The target is a BON domain-containing protein from Chloroflexota.

Target sequence: MDKPTQYQIKIKGHLDDSWKDSFEGMTISNLENGEVLLSGSIQDQSALQGILNRISNLGLTLISVNAASEEETKPKDIE

Starting antibody Fv: VH: QVQLVQSGAEVKKPGASVKVSCKASGYTFTKYSIHWVRQAPGQGLEWMGEIIPVVGLTNYNEKFKSRVTMTRDTSTSTVYMELSSLRSEDTAVYYCARMVNISRLDLWGQGTTVTVSS VL: DIQMTQSPSSLSASVGDRVTITCRASQGIEDFLAWYQQKPGKAPKLLIYSADNLKTGVPSRFSGSGSGTDFTFTISSLQPEDIATYYCQQSFSIPLTFGQGTKLEIK

Backbone model:
């Protein structure tokens, strides 16, 4: 059963405004330590792999990938 | 039931290696990183590293990087942490824990006691 | 590495007291701060995440506040079952780091 899942993906590298459309549906937050947090809903495993491949193709470094809780959801887990 | 279940206690001699398993159940294994945290007797908590199961990527605390290896088996929803060249100061309880978002370790294994003595 | 310094290292309080524990980060960690409770022989248990969010099922007498470098954990009315060691932990940067712990006892 595939269902959309909220993820947080942390990467190292800079995403300028020209790359914002490359991660459609994801909120891009620049962290104070120079890392970037991608947050948002990902439809299924294939969509997740597509995002991870895009990160690699852009020469960015993947740091972490974690979903929101399947058991509970808070406003911060969604944003 | 959502849980992490670890392998049993180990007694090792200095110079040996130990491999601790952590089996996840009740949730989608590949959606969350698994972290390893140890606690020496009477001491605080020390982060050893993590593994990202969907891609097998690891991040190790520099302190352990030369001696630790973390792996996963997605078919059994299990992660492993192997610590080599054991010393007496490696005597500790070793925990695995699941990270939710980039904010919290919300689910912990029961702990695996590793005793290193001559 | 981001050092997390808890204060106090131990404290003794009476049932019904308000208990406050502080945690200071050696550099800004925004709100990437969690609080854990650990009882002897048990794994740590998450209480609060993202500085001020109470995990589902945790009693409302527990609360957290702060951002940046200075964080506070409060038990509004201490109960006998709250005897434990409490840890803060930052998830802002690798390596993840914990405070040294605060041992709470009932006097």
């Amino acid at each position: 059963m595939d269902k959309p899942t909220q993820y947080q993906i942390k990467i190292k590298g800079h995403l300028d405004d020209s790359w914002k459309d490359s991660f459609e549906g994801m909120t891009i937050s620049n962290l104070e330590n120079g890392e970037v947090l991608l947050s948002g809903s990902i439809q299924d495993q294939s969509a997740l792999q597509g995002i991870l491949n895009r990160i690699s193709n852009l020469g960015l470094t993947l740091i972490s990938v974690n979903a929101a809780s399947e058991e509970e959801t808070k406003p911060k887990d969604i944003e | 039931q959502v849980q992490l279940v670890q392998s049993g206690a180990e007694v090792k001699k200095p110079g040996a290696s130990v491999k601790v398993s952590c089996k996840a159940s009740g949730y989608t294994f590949t959606k969350y990183s698994i972290h390893w945290v140890r606690q020496a007797p009477g001491q605080g908590l020390e982060w050893m590293g993590e593994i990202i199961p969907v891609v097998g990527l690891t991040n190790y605390n520099e302190k352990f990087k030369s001696r630790v290896t973390m792996t996963r088996d997605t078919s059994t929803s299990t992660v492993y942490m192997e610590l080599s060249s054991l010393r007496s100061e490696d005597t500790a309880v070793y925990y695995c824990a699941r990270m939710v978002n980039i904010s919290r370790l919300d689910l912990w294994g029961q702990g695996t006691t590793v005793t290193v003595s001559s | 590495d981001i050092q997390m310094t808890q204060s106090p290292s131990s404290l003794s309080a009476s049932v019904g007291d308000r208990v406050t524990i502080t945690c200071r980060a050696s550099q800004g960690i925004e709100d990437f701060l969690a609080w854990y409770q650990q009882k002897p022989g048990k794994a740590p248990k998450l209480l609060i995440y993202s500085a001020d969010n109470l995990k589902t099922g945790v009693p409302s007498r527990f609360s957290g506040s702060g951002s940046g470098t200075d964080f506070t954990f409060t038990i509004s009315s201490l109960q006998p079952e709250d005897i434990a060691t409490y840890y803060c932990q930052q998830s802002f940067s690798i390596p993840l780091t914990f405070g040294q712990g605060t041992k709470l006892e009932i006097k």

All structures and binding outcomes described here are computational predictions, and none comes from an assay.

The first mutant is H:Ile52→Leu + H:Met99→Thr (H: and L: mark the heavy and light chains, each numbered sequentially; target residues have no prefix). H:Ile52, in CDR-H2, rests against Ser64 and Val65 of a target strand, and H:Met99, in CDR-H3, against Asn66. The mutant ranks far lower than the starting design, which is retained. No reliable complex is predicted. Altered packing along the strand may be responsible, but the two effects cannot be separated.

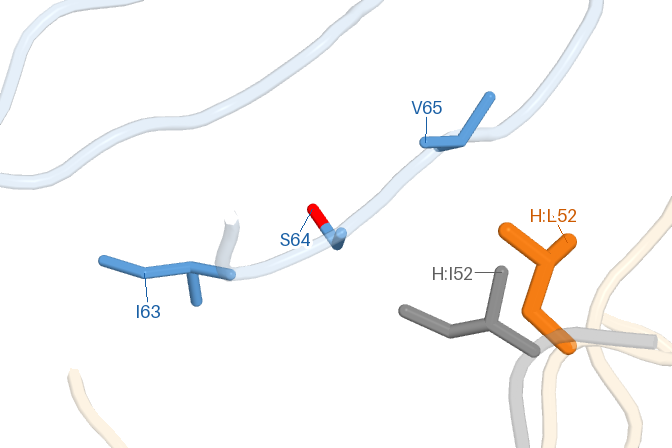
H:Ile52→Leu overlaid on the earlier pose near Ile63, Ser64 and Val65, with the old side chain gray, the new one orange and target residues blue. Here and below, any dashes link polar atoms that lie close in one sampled model; the discussion ignores those that don't recur across predictions.

In H:Ile102→Val + L:Asp52→Trp, the original CDR-H3 isoleucine contacts Gln8, Lys10 and Leu37 and makes a backbone hydrogen bond to Gln8, while the CDR-L2 aspartate has no stable partner. Computed binding goes up, and both substitutions are carried forward. H:Val102 keeps the Gln8 and Leu37 contacts, L:Trp52 grazes Lys76, and L:Asn53 now lies against that lysine. Either an easier fit of valine against the strands or the added CDR-L2 contact could explain the gain.

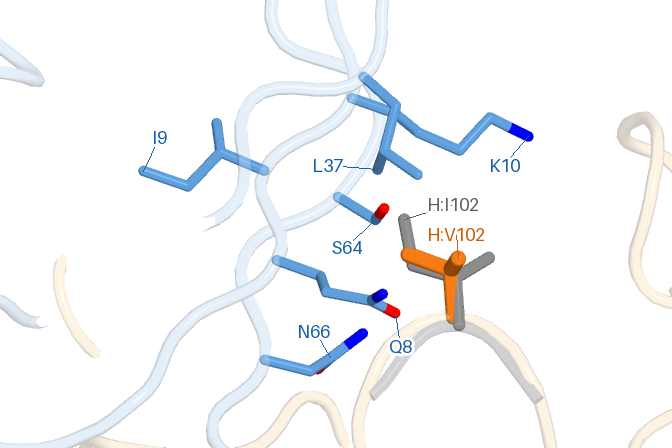
H:Ile102→Val with target Gln8, Lys10, Leu37 and Asn66.

L:Phe92→Leu replaces a CDR-L3 ring that covers Leu31, Glu32 and Asn33, at a position whose backbone hydrogen-bonds to Lys10 and Asn33. The mutant is predicted to bind more tightly and becomes the best design so far. Leucine preserves the backbone bonds and the packing with Leu31 and Asn33 but leaves Glu32, and L:Asn53 parts from Lys76. A smaller hydrophobic side chain probably fits better where this target strand turns into a loop.

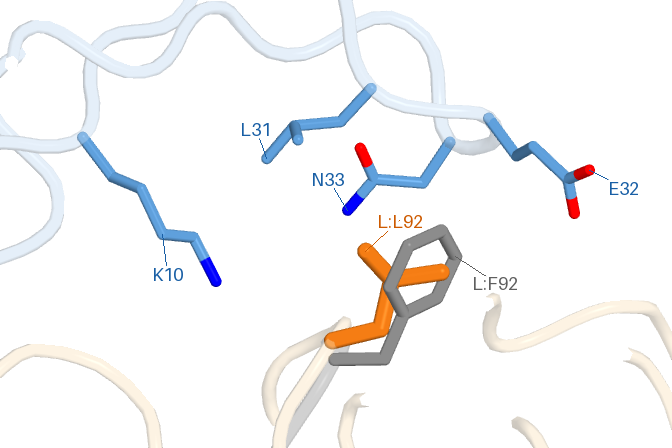
L:Phe92→Leu with target Lys10, Leu31, Glu32 and Asn33.

H:Ile52→Asn puts an amide in place of the hydrocarbon lying against Ser64 and Val65. It is strongly disfavored by the calculation and is dropped. The asparagine hydrogen-bonds to the Val65 backbone, H:Tyr32 reaches Ser69 and H:Leu57 reaches Ile63, while H:Asn101 loses its bond to the Ala68 backbone. The new hydrogen bond probably does not repay the lost packing and the cost of removing water from an amide.

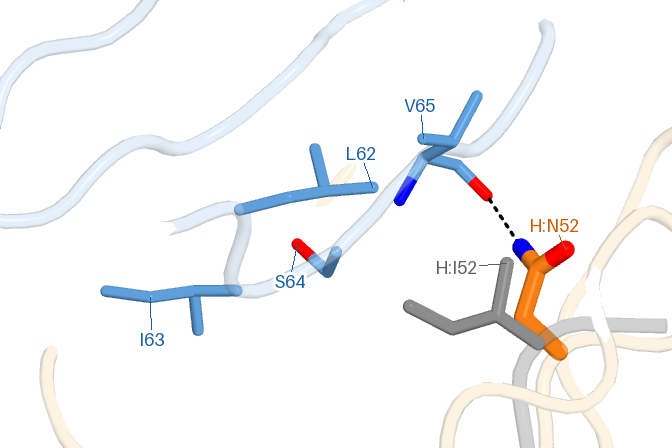
H:Ile52→Asn beside target Leu62 through Val65.

L:Ser91→Asp adds a charge at a CDR-L3 position whose backbone hydrogen-bonds to Lys10. Computed binding goes down, so serine stays. The aspartate only brushes Lys10, forming no salt bridge, and the bridges from H:Arg98 to Glu71 and H:Arg104 to Asp77 disappear. An unpaired carboxylate may be costly this close to the interface.

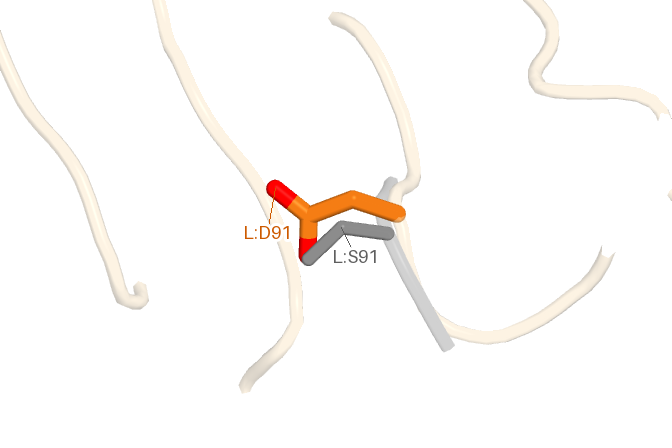
L:Ser91→Asp, with no target residue near enough to be drawn.

H:Val54→Ser + L:Thr56→Arg + L:Leu92→Thr alters separate parts of the site. H:Val54, in CDR-H2, lightly touches the helical residues Gln45, Leu48, Gln49 and Leu52; L:Thr56, in CDR-L2, hydrogen-bonds to Glu72; and L:Leu92 sits against Leu31 and Asn33. By the model, this mutant is far less likely to bind, and it is discarded. Its placement on the target is uncertain, so contacts cannot explain the result, although lost hydrophobic surface is a plausible contributor.

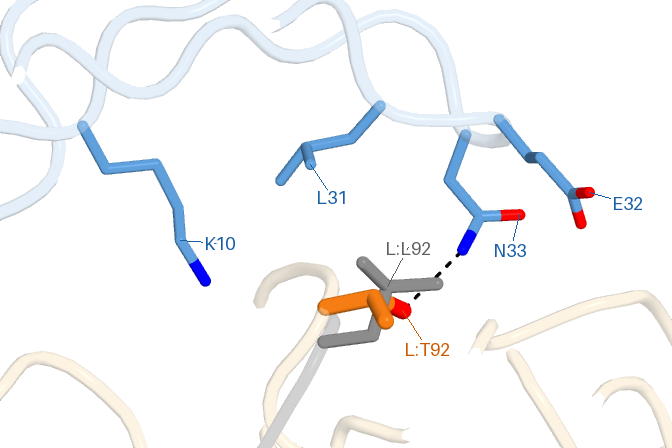
L:Leu92→Thr with target Lys10 and Leu31 through Asn33.

In H:Thr28→Asp + H:Ser33→Val + L:Ile94→Pro, the original CDR-H1 threonine and serine hydrogen-bond to Glu70 and Asn66, respectively, and the CDR-L3 isoleucine grazes Ile63. The combination ranks far below the best design so far. H:Asp28 has no persistent contact, H:Val33 keeps the backbone bond to Asn66 but trades the side-chain bond for packing, and L:Pro94 skims Glu35. Despite some new contacts elsewhere, salt bridges to Glu70 and Glu71 are lost, as is the H:Asn101 backbone bond to Asn66. Repulsion from the acidic loop and poorer bonding around Asn66 may both contribute.

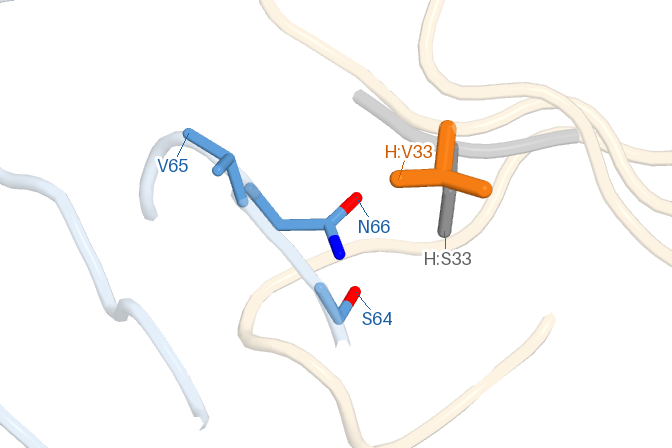
H:Ser33→Val beside target Ser64, Val65 and Asn66.

L:Leu92→Gln makes the side chain against Leu31 and Asn33 polar. The mutant is predicted to bind more weakly, and leucine is retained. Glutamine keeps the backbone bonds and adds a hydrogen bond to Asn33 but gives up Leu31. Farther away, contacts form with Glu72 and the salt bridge from H:Lys31 to Glu70 breaks. Nonpolar contact with Leu31 appears to be worth more than the extra hydrogen bond.

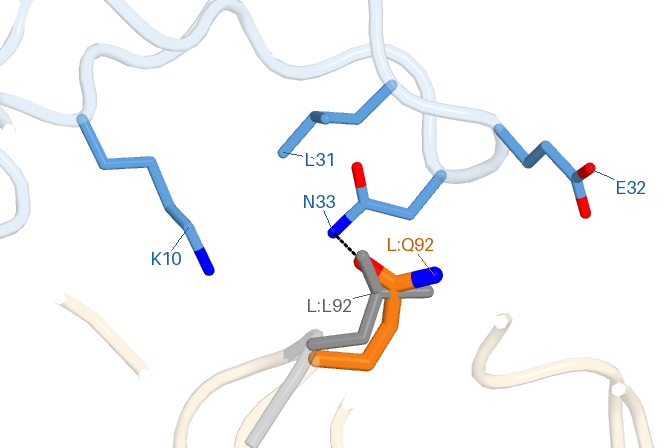
L:Leu92→Gln among target Lys10, Leu31, Glu32 and Asn33.

L:Ser50→His enlarges a CDR-L2 residue in marginal contact with Lys76. Computed binding is essentially unchanged, and the substitution is not adopted. Histidine finds no lasting partner, suggesting that this position contributes little.

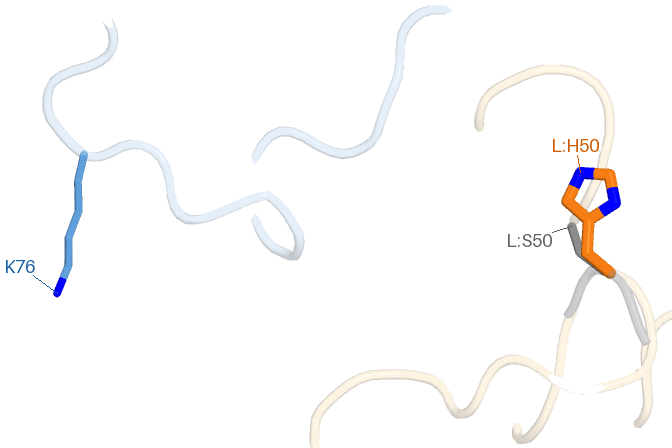
L:Ser50→His near target Lys76.

H:Thr28→Ile + H:Arg104→Tyr replaces a hydroxyl bonded to Glu70 and a CDR-H3 charge paired with Asp77. The calculation disfavors the pair, and neither is kept. H:Ile28 makes no stable contact, and H:Tyr104 only grazes Ser69. Contacts appear with Tyr7, Gln45 and Leu48, but other CDR-H1 residues lose bonds to Asn66, Ala68 and Glu70. Removing polar partners of the target's acidic tail is a likely cost, though neither substitution is tested alone.

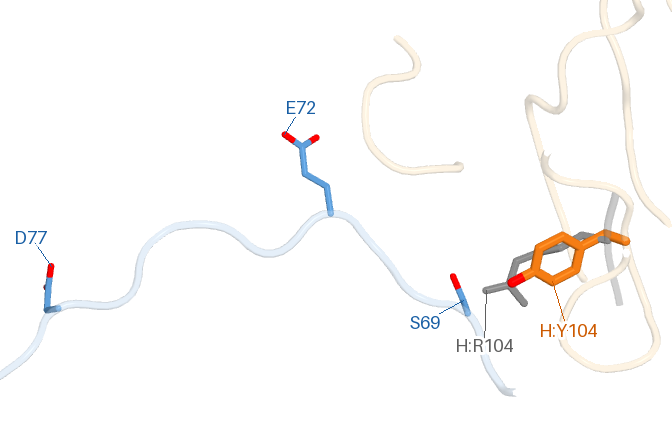
H:Arg104→Tyr with target Ser69, Glu72 and Asp77.

H:Val54→Ser + L:Ser91→Pro + L:Ile94→Leu changes residues that, respectively, skim the target helix, bond to Lys10 through the backbone and lightly touch Ile63. Computed binding falls steeply, and the best design so far stands. H:Ser54 retains only a faint contact with Leu52 and L:Pro91 loses the hydrogen bond, although L:Leu94 settles against Ile63. CDR-H3 also gives up its backbone bond to Asn66 and its packing with Gln8, while H:Arg104 switches from Asp77 to Glu72. Reduced helix contact or a proline-induced shift of neighboring loops could underlie the drop.

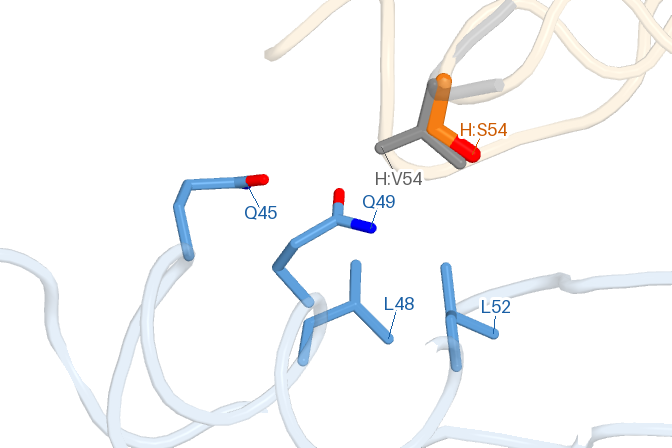
H:Val54→Ser facing target Gln45, Leu48, Gln49 and Leu52.

In H:Ser33→Asn + L:Glu30→Phe + L:Thr56→Asn, the outgoing serine and threonine hydrogen-bond to Asn66 and Glu72, respectively. L:Glu30, in CDR-L1, lies against Glu32 and bonds to its backbone despite their like charges. The mutant ranks much lower and is set aside. The model gives no dependable binding arrangement, so the cause is unresolved; each substitution replaces a hydrogen-bonding side chain.

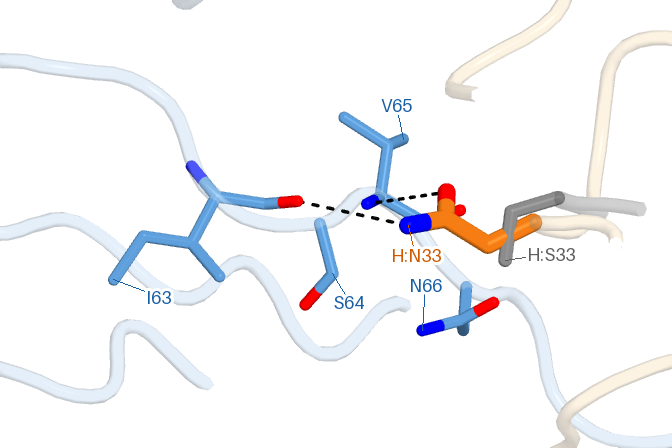
H:Ser33→Asn beside target Ile63 through Asn66.

H:Tyr32→Gly + L:Leu92→Arg removes a CDR-H1 side chain that contacts Ala67 and Ala68 and bonds to the backbone of Ala68 and Glu70, and it replaces the leucine against Leu31 and Asn33. Binding becomes far less likely by the model, and both substitutions are rejected. No trustworthy complex is available to inspect. A gap left by the ring and a charge beside Leu31 are both possible causes.

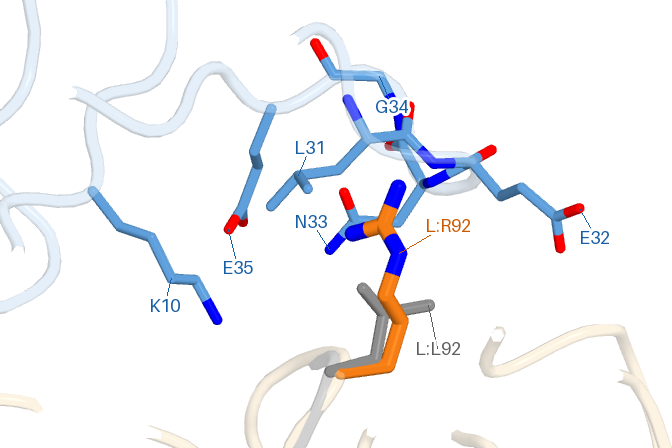
L:Leu92→Arg overlaid on the earlier pose, with target Lys10 and Leu31 through Glu35.

The next mutant is H:Val54→Ile + H:Asn101→Gly + L:Ser91→Thr. H:Val54 skims the helix, and the L:Ser91 backbone bonds to Lys10. H:Asn101 contacts Gln8 and Ala68, bonding to Asn66 and Ala67 through its backbone and to Ala68 and Asp77 through its side chain. The mutant is favored by the calculation, and all three substitutions are carried forward. H:Ile54 packs against Leu48 and Leu52, H:Gly101 keeps the backbone bonds, and L:Thr91 merely brushes Lys10. CDR-H1 shifts its bonding from Glu70 toward Glu71, which H:Arg98 releases. Better hydrophobic contact with the helix is a plausible source of the gain, but no mutant isolates it.

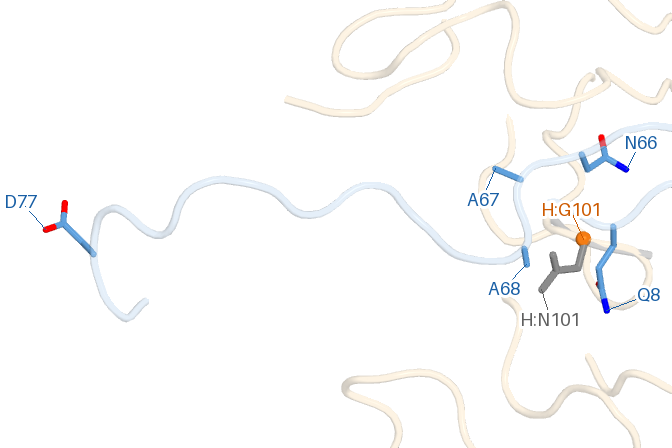
H:Asn101→Gly with target Gln8, Asn66, Ala67, Ala68 and Asp77.

L:Glu30→Trp exchanges the acid that lies against Glu32 and bonds to its backbone for a large aromatic residue. The mutant is predicted to bind much more weakly, so glutamate remains. Tryptophan contacts Leu31 and Glu32 and hydrogen-bonds to the latter, though no longer to its backbone. H:Ile54 gains Gln45, but H:Leu57 loses Leu62 and H:Val102 loses Leu37. The bulky ring may shift the antibody enough to outweigh any relief of charge repulsion.

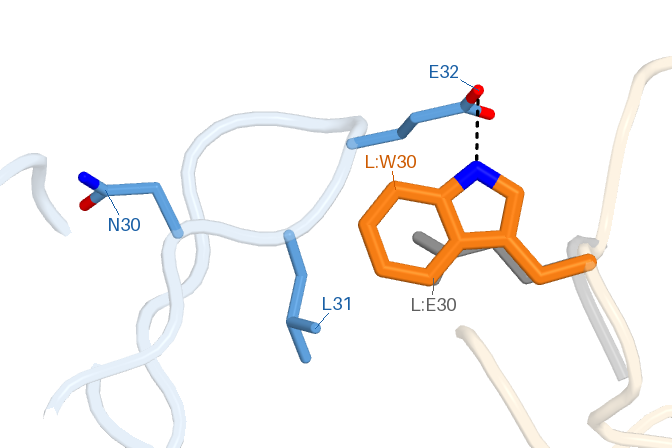
L:Glu30→Trp beside target Asn30, Leu31 and Glu32.

In H:Asn59→Arg + H:Met99→Asn + H:Val100→Ile, the original CDR-H2 asparagine bonds to the Ile63 backbone, while the methionine and valine rest on Asn66 and Ser69. Computed binding goes down sharply, and the mutant is not kept. The model cannot place it reliably, so disruption along the target strand is only a conjecture.

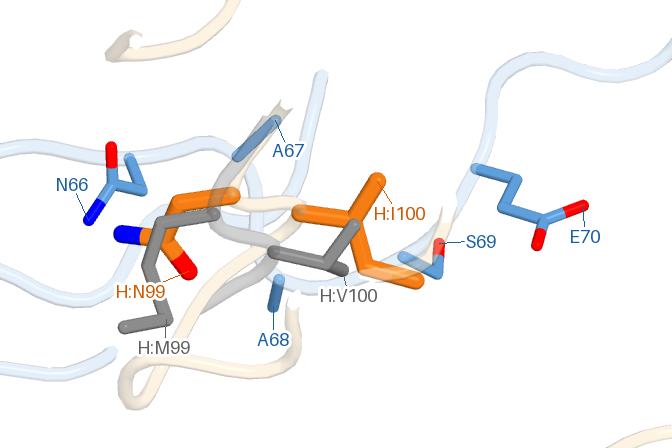
H:Met99→Asn + H:Val100→Ile overlaid on the earlier pose, with target Asn66 through Glu70.

The best design overall carries H:Val54→Ile + H:Asn101→Gly + H:Ile102→Val + L:Asp52→Trp + L:Ser91→Thr + L:Phe92→Leu. It ranks far higher than the starting design, and its interface is predicted with confidence.

Final antibody Fv: VH: QVQLVQSGAEVKKPGASVKVSCKASGYTFTKYSIHWVRQAPGQGLEWMGEIIPIVGLTNYNEKFKSRVTMTRDTSTSTVYMELSSLRSEDTAVYYCARMVGVSRLDLWGQGTTVTVSS VL: DIQMTQSPSSLSASVGDRVTITCRASQGIEDFLAWYQQKPGKAPKLLIYSAWNLKTGVPSRFSGSGSGTDFTFTISSLQPEDIATYYCQQTLSIPLTFGQGTKLEIK

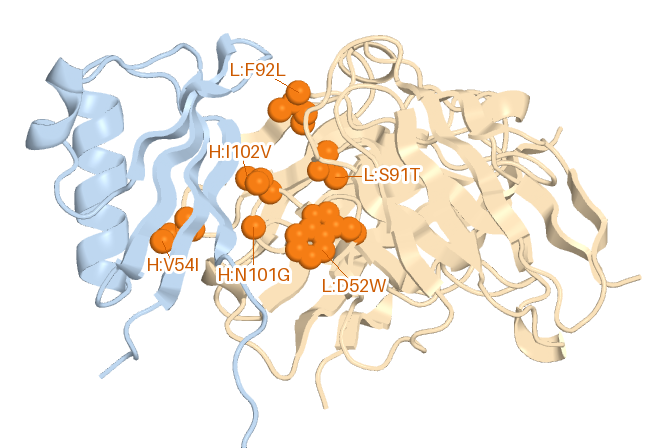
The whole final complex, with the target pale blue, the binder pale orange and side chains that differ from the start as orange spheres.

The predictions favor a binder that follows the target strand from Ile63 to Ala67, with hydrogen bonds from H:Ser33, H:Asn59 and the backbones of H:Lys31 and H:Gly101, and nonpolar packing from H:Ile52 and H:Met99. Around this strand, they favor modest aliphatic side chains: L:Leu92 against Leu31 and, on evidence from combined substitutions only, H:Ile54 against Leu48 and Leu52 and H:Val102 against Gln8, Lys10 and Leu37. The acidic loop around Glu71 is met by the hydroxyl-bearing H:Thr28 and H:Tyr32 and the positive charge of H:Lys31.

Single substitutions argue against an amide in place of H:Ile52 or L:Leu92, even when it adds a hydrogen bond, and against aspartate at L:91 or tryptophan in place of L:Glu30. Every mutant that replaces H:Thr28, H:Tyr32, H:Ser33, H:Met99 or L:Thr56 also ranks lower, but always alongside other substitutions, so the predictions support keeping these residues with less certainty.